Reading the interface of a minibinder for a DUF4174 domain-containing protein

The starting design is a small helical protein, a minibinder, and its partner is a DUF4174 domain-containing protein from Flammeovirgaceae. The two chains are:

Target: MEKLNSSFFILLFFLMTQNAQAQDLKKNQWENRLLLLISNNSQNENFRKQISELKANQEGLKERKLVVYQIFPKEYKMALNTQNELISSKLYSYHNPENSPFKVILIGLDGGVKLERPNFLSCKTLFGTIDSMPMRQNELRRKVH
Starting design: SEEEKEIEKTLEKLLKYLKENNAEKIEELIKKSKNIFELIDMILVLQEEKKKAKDDEKKRESIVKHLNDSQDRIKELAKSNPKYKKKYEEGKLI

Predicted complex (target, then binder):
Amino acid sequence: MEKLNSSFFILLFFLMTQNAQAQDLKKNQWENRLLLLISNNSQNENFRKQISELKANQEGLKERKLVVYQIFPKEYKMALNTQNELISSKLYSYHNPENSPFKVILIGLDGGVKLERPNFLSCKTLFGTIDSMPMRQNELRRKVH
Amino acid sequence: SEEEKEIEKTLEKLLKYLKENNAEKIEELIKKSKNIFELIDMILVLQEEKKKAKDDEKKRESIVKHLNDSQDRIKELAKSNPKYKKKYEEGKLI
């Protein structure tokens, strides 16, 4: 049935597209914790405040294996360096379907969402959230040994 | 403690089976574990071994499977343990 075959190909293409978007961050699974900074533009007040907070706490980010992704509507860039390359992507629509002007997402080593909020997240709260987890506590116990 | 000694014995077996590329034995270790902290320690070992295998994609993919299986087993154990069920449901266990 030719019409059914066309609908099948449209569905298959959609599923393949969704998988590609999910894979953009999957290379970090079991390597890094992720902090997704999702913003409608680089001048957003919460976004600028969040970047300043993270820049002031970079050693704490590194110690906890946190990698920062700055995610805008059509592109993203990694880390906090303003000179880093902007990479075309659909991560914004994938992780922000409600189209919040600003969103912060903490993703654990396992790829699971651990914290998600539409406003500024202090490093005190971010680090406290991570440091309360048994996985983090075991990391510290074994690293000291 | 006796618990710590038992965990270290499991970690020694895990390292042995990783060296032998014996995925079936590793799966058995994970499936039979009844100790969430044993599984957390196994995850830490697997993460370190994944880093050591940086140029061997097939080995890295196998280790990722074991990591995911360990997480699934922790999920199973947490559901039946009131002490950890809340932490798991809040995303605060791993």

The binder lays its third helix along the target, with the fourth and fifth helices and the tail completing the contact surface. Near the start of helix 3, the binder's Phe37 and Ile40 rest on the target's Pro134, Met135 and Asn138. Beside them, the binder's Asp41 pairs with the target's Arg141 and Arg142 and hydrogen-bonds to Asn138. Further along, Ile43 and Leu44 cover Met135, with Ile43 also touching the target's Trp30. Lys50 and, on helix 4, Arg60 form salt bridges with the target's Glu31. Leu67, Asn68 and Gln71 on helix 4 gather around Trp30, and Gln71 also reaches Asp110. In the tail, Leu93 and Ile94 touch Pro134 and Met135.

Every structure and every binding outcome described here is a model's prediction, not a laboratory finding. Each round compares a variant with the baseline, meaning the best design so far.

Would Ile40Glu be predicted to help or hurt the interaction with the target? Help, by a plain margin, so Glu40 joins the baseline. Position 40 is on helix 3, and both side chains lie against the target's Met135 and Asn138. The contacts here therefore don't explain the gain. One possible reason is that a charged side chain suits polar Asn138 better than a purely greasy one. Elsewhere, the binder's Gln47 now packs against Trp30, and Lys50 hydrogen-bonds to the backbone of the target's Lys27.

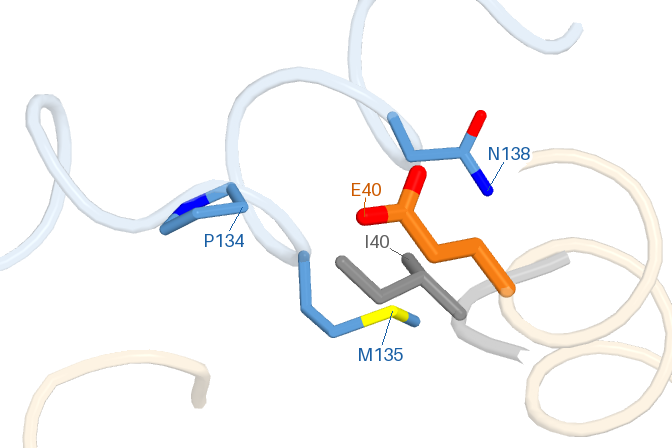
Ile40Glu beside the target's Pro134, Met135 and Asn138, with the old side chain in gray, the new one in orange and the target's residues in blue. Only one of the repeated predictions is pictured each time, with dashes for its possible hydrogen bonds; only those that persist from model to model count as bonds in the text.

Is the Asn68Asp variant predicted to lose affinity for the target? No, predicted affinity is about the same, and the baseline keeps Asn68. This helix 4 residue hydrogen-bonds to the target's Trp30, and Asp68 does so too. The substitution adds a negative charge but retains the one contact that matters locally, which probably accounts for the small effect.

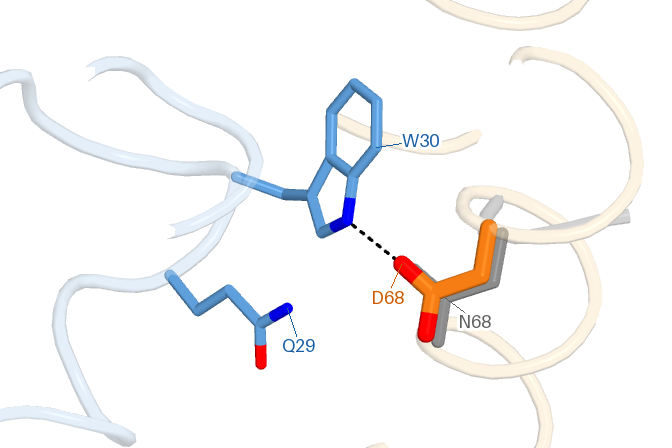
Asn68Asp on helix 4, shown with the target's Gln29 and Trp30.

How should the Asp41Glu variant be ranked against the baseline in predicted binding? About level with it, so Asp41 stays. Asp41, on helix 3, bridges to the target's Arg141 and Arg142 and hydrogen-bonds to Asn138. The longer Glu41 holds only the salt bridge with Arg142. The binder's Glu8 also loses its salt bridge with Arg142, and the binder's Lys87 comes near Arg141, a like charge. That looks like a net loss of contacts, so they don't explain why the prediction barely moves. Keeping the negative charge may be part of it.

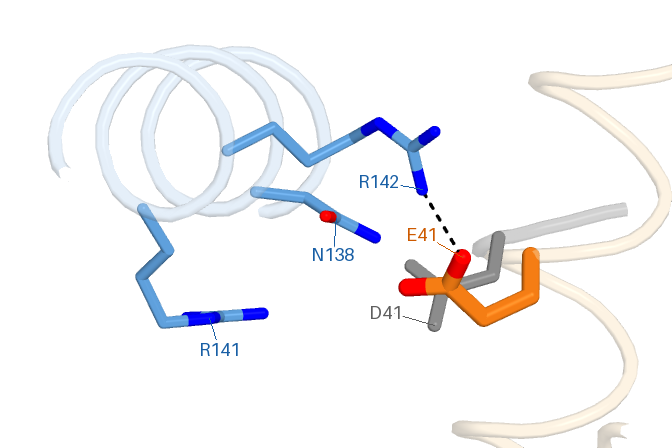
Asp41Glu on helix 3, shown with the target's Asn138, Arg141 and Arg142.

Would Lys87Phe/Lys92Leu be predicted to help or hurt the interaction with the target? Help, and by a large margin; both substitutions enter the baseline. Lys87, on helix 5, rests on the target's Pro134, while Phe87 covers both Pro134 and Ser132. In the tail, Lys92 makes only glancing contact with the target, whereas Leu92 packs on Lys114 and Met133. The binder's Tyr84 also settles on Pro134, although its neighbor Tyr88 leaves it. The likely reason is that nonpolar side chains suit Pro134 and Met133 better than charged lysines do. Because the two arrive together, neither can claim the gain alone.

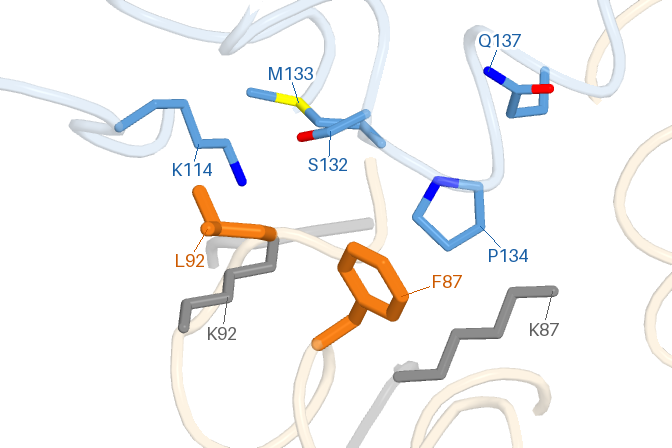
Lys87Phe and Lys92Leu, shown with the target's Lys114, Ser132, Met133, Pro134 and Gln137.

Is the Gln71Arg variant predicted to lose affinity for the target? No, predicted affinity is roughly preserved, and Gln71 remains in the baseline. On helix 4, Gln71 packs on the target's Trp30 and Asp110 and hydrogen-bonds to Asp110. Arg71 gives up that hydrogen bond but still packs on both residues. Its positive charge near the acidic Asp110 may make up for the lost bond.

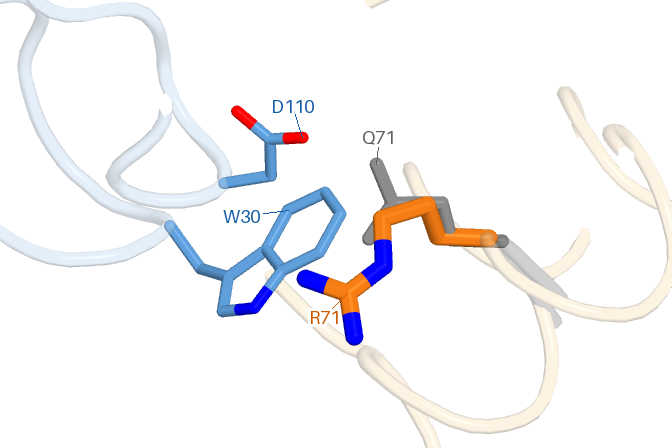
Gln71Arg on helix 4, shown with the target's Trp30 and Asp110.

How should the Glu40Thr/Leu93Phe variant be ranked against the baseline in predicted binding? Below it, by a plain margin, so neither substitution is kept. Thr40 still touches the target's Met135 and Asn138, and even gains hydrogen bonds to Asn138. In the tail, Phe93 adds packing on Pro134 while the main-chain hydrogen bond between position 93 and Met135 survives. What disappears is the contact between the binder's Leu92 and Met133. Thr40 is smaller than Glu40 and uncharged, which may matter, but the round can't separate it from the bulkier Phe93.

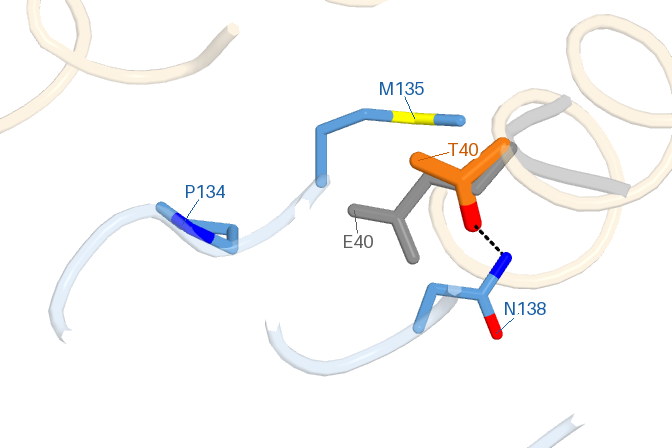
Glu40Thr on helix 3, shown with the target's Pro134, Met135 and Asn138.

Would Gln71Val/Leu92Met be predicted to help or hurt the interaction with the target? Hurt, and severely; the baseline is unchanged. Val71 keeps its packing on the target's Trp30 but loses all contact with Asp110. Met92 still rests on Lys114 but no longer on Met133. Arg71 also lacked the hydrogen bond to Asp110 without a penalty, so losing that bond alone is a poor explanation. A likelier one is that Val71, short and nonpolar, has nothing to offer Asp110, though Met92 may share the blame.

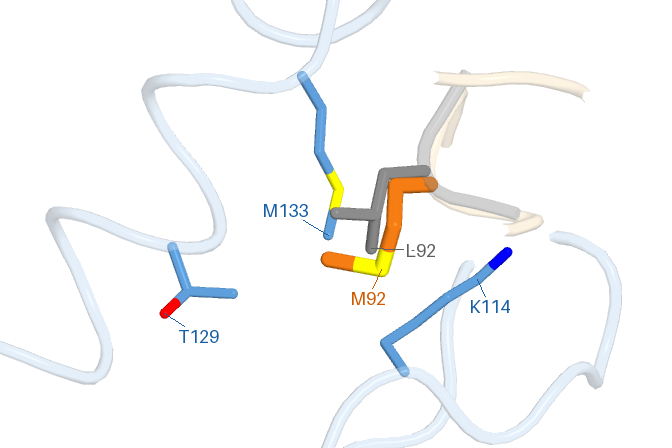
Leu92Met in the binder's tail, shown with the target's Lys114, Thr129 and Met133.

Is the Leu67Phe variant predicted to lose affinity for the target? No, predicted affinity is about the same, and Leu67 stays. Leu67, on helix 4, packs on the target's Trp30, and Phe67 does likewise. Around it, the binder's Asn68 drops its hydrogen bond to Trp30, while Gln47 finds one to the target's Lys65. An aromatic ring and a leucine are both greasy surfaces for Trp30, which probably explains the close result.

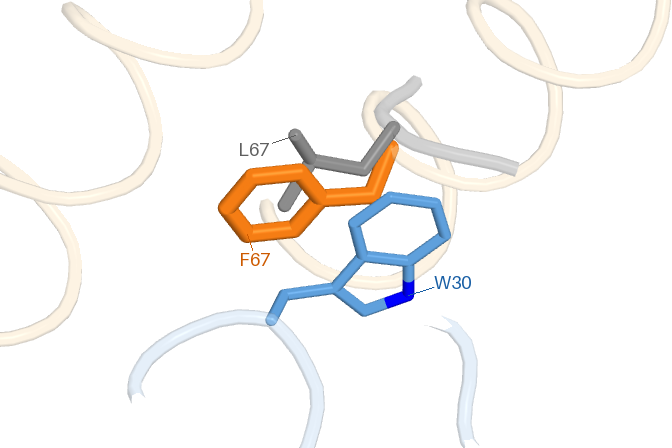
Leu67Phe on helix 4, shown with the target's Trp30.

How should the Arg60Lys/Gln71Lys variant be ranked against the baseline in predicted binding? Far below it, so both original residues stay. In the baseline, Arg60 forms a salt bridge with the target's Glu31, and Gln71 contacts Trp30 and Asp110. For this variant, the model can't settle on a reliable placement of the binder, so there are no new contacts to compare. Lysine keeps the positive charge at position 60, so charge alone doesn't account for the collapse, and the pair leaves the cause unresolved.

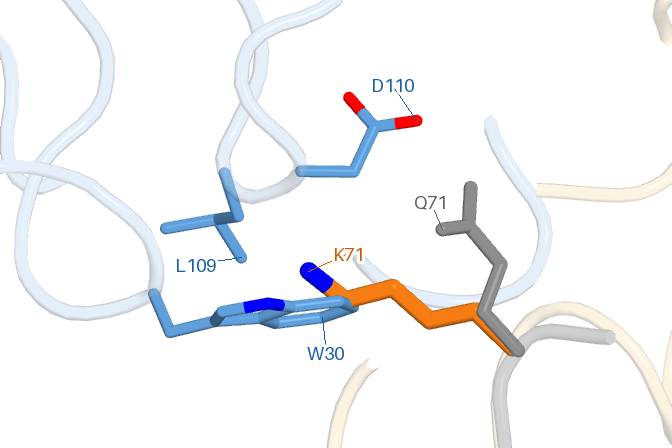
Gln71Lys, with the variant laid onto the earlier design's pose, shown with the target's Trp30, Leu109 and Asp110.

Would Glu40Asp be predicted to help or hurt the interaction with the target? Hurt, by a large margin, and Glu40 remains. Here the substitution stands alone. Asp40 keeps the negative charge and gains a hydrogen bond to the target's Asn138, but now packs only on Met135. Contact between the binder's Leu92 and Met133 also goes. Since charge is unchanged, the shorter side chain is the likely problem: it covers less of the target.

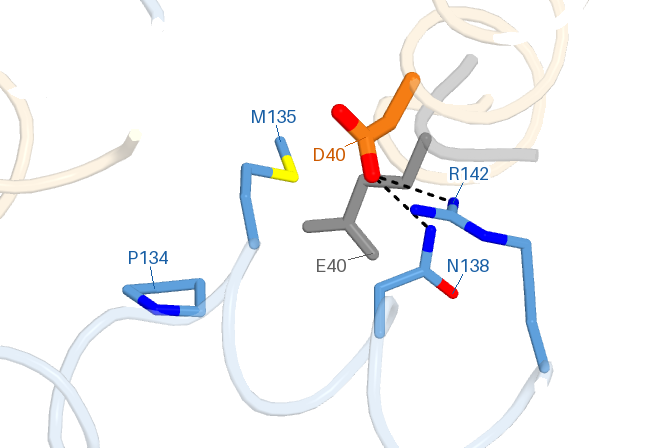
Glu40Asp on helix 3, shown with the target's Pro134, Met135, Asn138 and Arg142.

Is the Lys51His/Asn68Trp variant predicted to lose affinity for the target? No, predicted affinity holds about level, and the baseline doesn't change. His51, on helix 3, hardly meets the target's Glu31, where Lys51 packed on it. Trp68 trades a hydrogen bond to Trp30 for broad packing on Gln29, Trp30 and Asp110. Gains on helix 4 may be offsetting losses on helix 3, but the paired test can't confirm it.

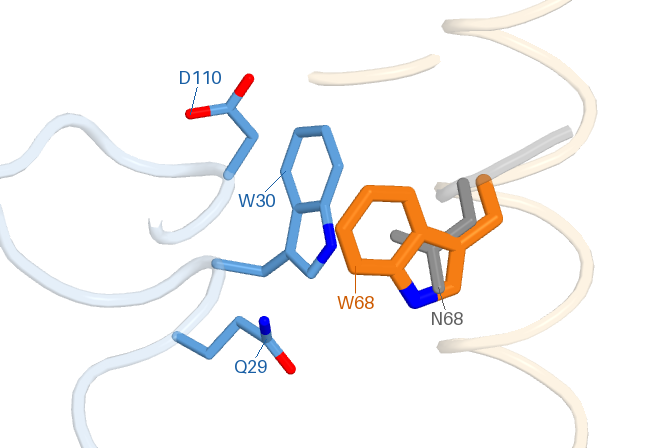
Asn68Trp on helix 4, shown with the target's Gln29, Trp30 and Asp110.

How should the Phe37Met/Gln47Met variant be ranked against the baseline in predicted binding? Above it, by a plain margin, and both methionines join the baseline. Both positions are on helix 3. By this stage Phe37 only grazes the target's Asn138 and Arg141, while Met37 packs on Arg141. Gln47 hydrogen-bonds to the backbone of Trp30 and packs on its side chain; Met47 gives up the bond but covers both Trp30 and Leu109. Nonpolar Met47 probably suits that greasy pair, though the gain belongs to the two substitutions jointly.

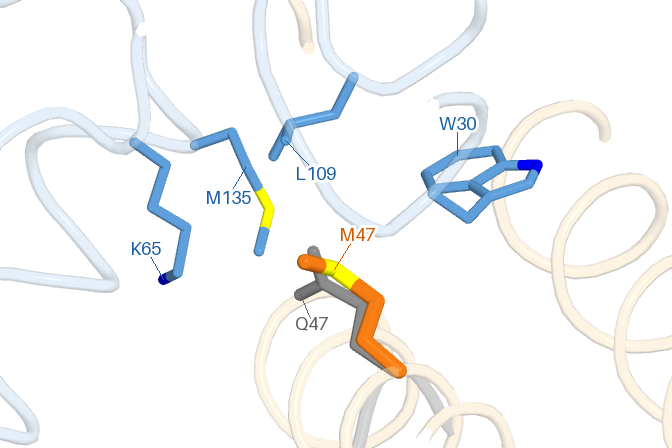
Gln47Met on helix 3, shown with the target's Trp30, Lys65, Leu109 and Met135.

Would Gln71Lys, now on its own, be predicted to help or hurt the interaction with the target? Neither, really; the baseline keeps Gln71. Lys71 loses the hydrogen bond to the target's Asp110 but still packs on Asp110 and Trp30, just as Arg71 did. Again, a positive charge beside Asp110 may compensate. This also casts doubt on Lys71 as the sole cause of the earlier collapse alongside Arg60Lys, although the baseline has changed since then.

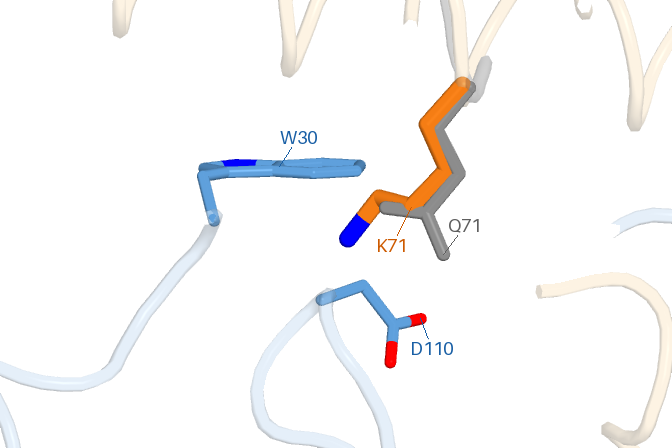
Gln71Lys on helix 4, shown with the target's Trp30 and Asp110.

Is the Leu67Ile/Phe87Ile variant predicted to lose affinity for the target? Yes, much of the predicted affinity is lost, and neither substitution is kept. Ile67 still packs on the target's Trp30, and Ile87 on Pro134. The damage shows around them: the binder's Tyr84 leaves Pro134, Leu92 leaves Lys114, and Gln71 no longer packs on Asp110. Ile87 lacks the broad aromatic ring of Phe87, which may loosen this corner, but Ile67 could contribute too.

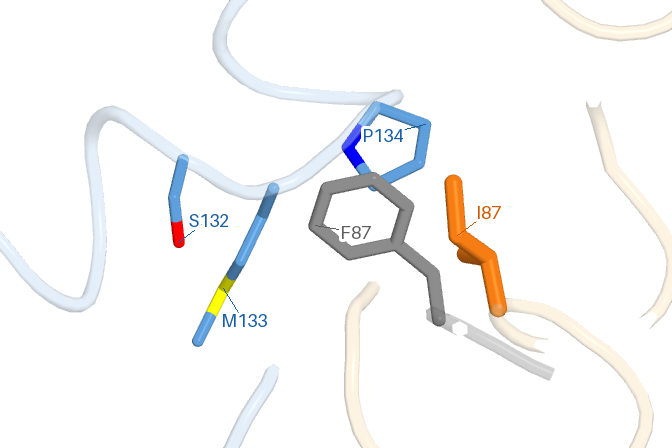
Phe87Ile on helix 5, shown with the target's Ser132, Met133 and Pro134.

How should the Lys50Arg variant be ranked against the baseline in predicted binding? About level with it, so Lys50 stays. Lys50, on helix 3, hydrogen-bonds to the backbone of the target's Gln29 and forms a salt bridge with Glu31. Arg50 keeps the first contact but not the second, and the neighboring Lys51 stops packing on Glu31. The positive charge is retained, which may be why the losses cost so little.

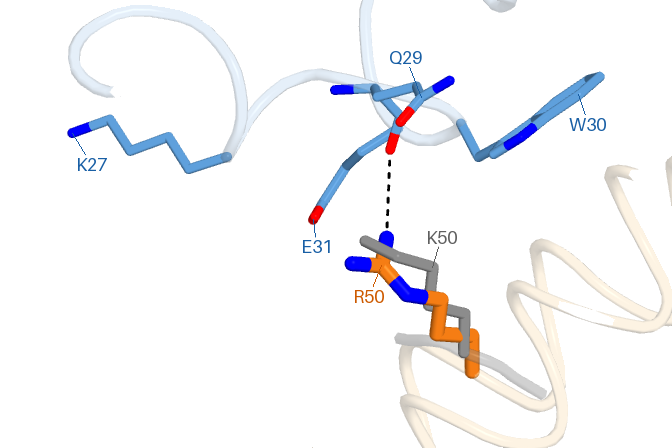
Lys50Arg on helix 3, shown with the target's Lys27, Gln29, Trp30 and Glu31.

Would Glu40Pro/Leu67Asp be predicted to help or hurt the interaction with the target? Hurt, severely, and the baseline stands. The model finds no dependable placement for this variant, so the contacts of Glu40 with Met135 and Asn138, and of Leu67 with Trp30, have no counterpart to compare. Proline tends to disrupt a helix, and Asp67 puts a charge where a greasy side chain met Trp30. Either could be responsible.

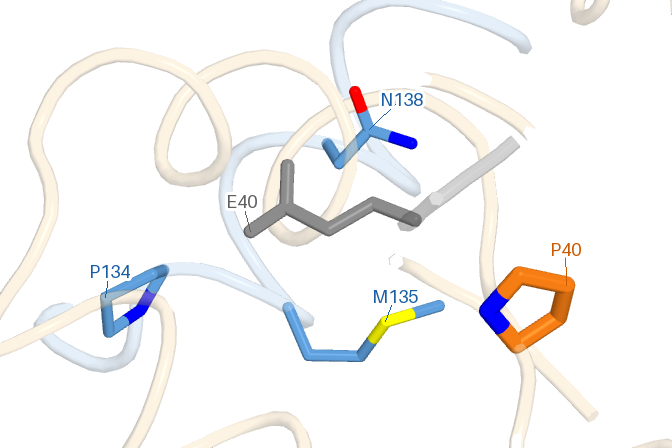
Glu40Pro, with the variant laid onto the earlier design's pose, shown with the target's Pro134, Met135 and Asn138.

The overall best design therefore carries Phe37Met, Ile40Glu, Gln47Met, Lys87Phe and Lys92Leu, and is predicted to bind far better than the starting design.

Final design: SEEEKEIEKTLEKLLKYLKENNAEKIEELIKKSKNIMELEDMILVLMEEKKKAKDDEKKRESIVKHLNDSQDRIKELAKSNPKYKKFYEEGLLI

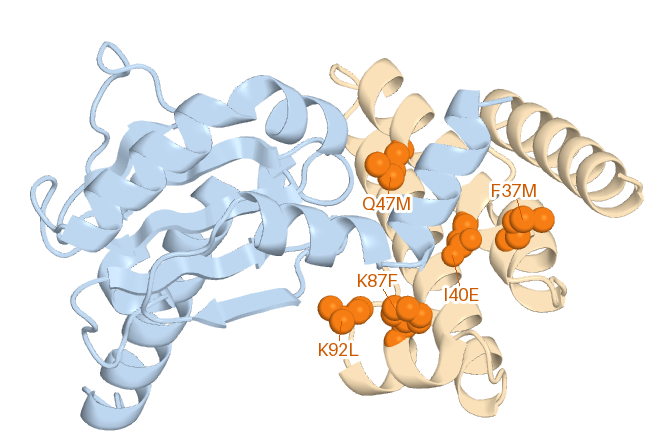
The whole final complex, with the target in pale blue, the binder in pale orange and the side chains that differ from the start as orange spheres.

What does this target want from a binder? The predictions favor a nonpolar surface over Trp30, Leu109, Pro134 and Met135, framed by charges that answer the target's own. At position 40, they favor Glu specifically: Asp alone does much worse, and the variants containing Thr or Pro also fall behind. At positions 87 and 92, Phe and Leu together beat two lysines, and pairs that include Ile87 or Met92 lose ground, though their partners may share the fault. Methionines at 37 and 47 are favored as a pair.

Around Trp30, position 67 accepts Leu or Phe, while the pairs bringing in Ile or Asp fail. Position 68 is forgiving. Position 71 tolerates Gln, Arg or Lys, side chains that can still reach Asp110; Val is best avoided, with the caveat that it was tried only alongside Met92. An acid at 41 suits Arg141 and Arg142, and a positive charge at 50 suits the region around Glu31. Arg60 is the safer choice at its position, since the only variant to replace it collapses, though not necessarily for that reason. Above all, a contact kept or a hydrogen bond gained is no guarantee: Asp40 gains a bond to Asn138 and is still predicted to bind far less well.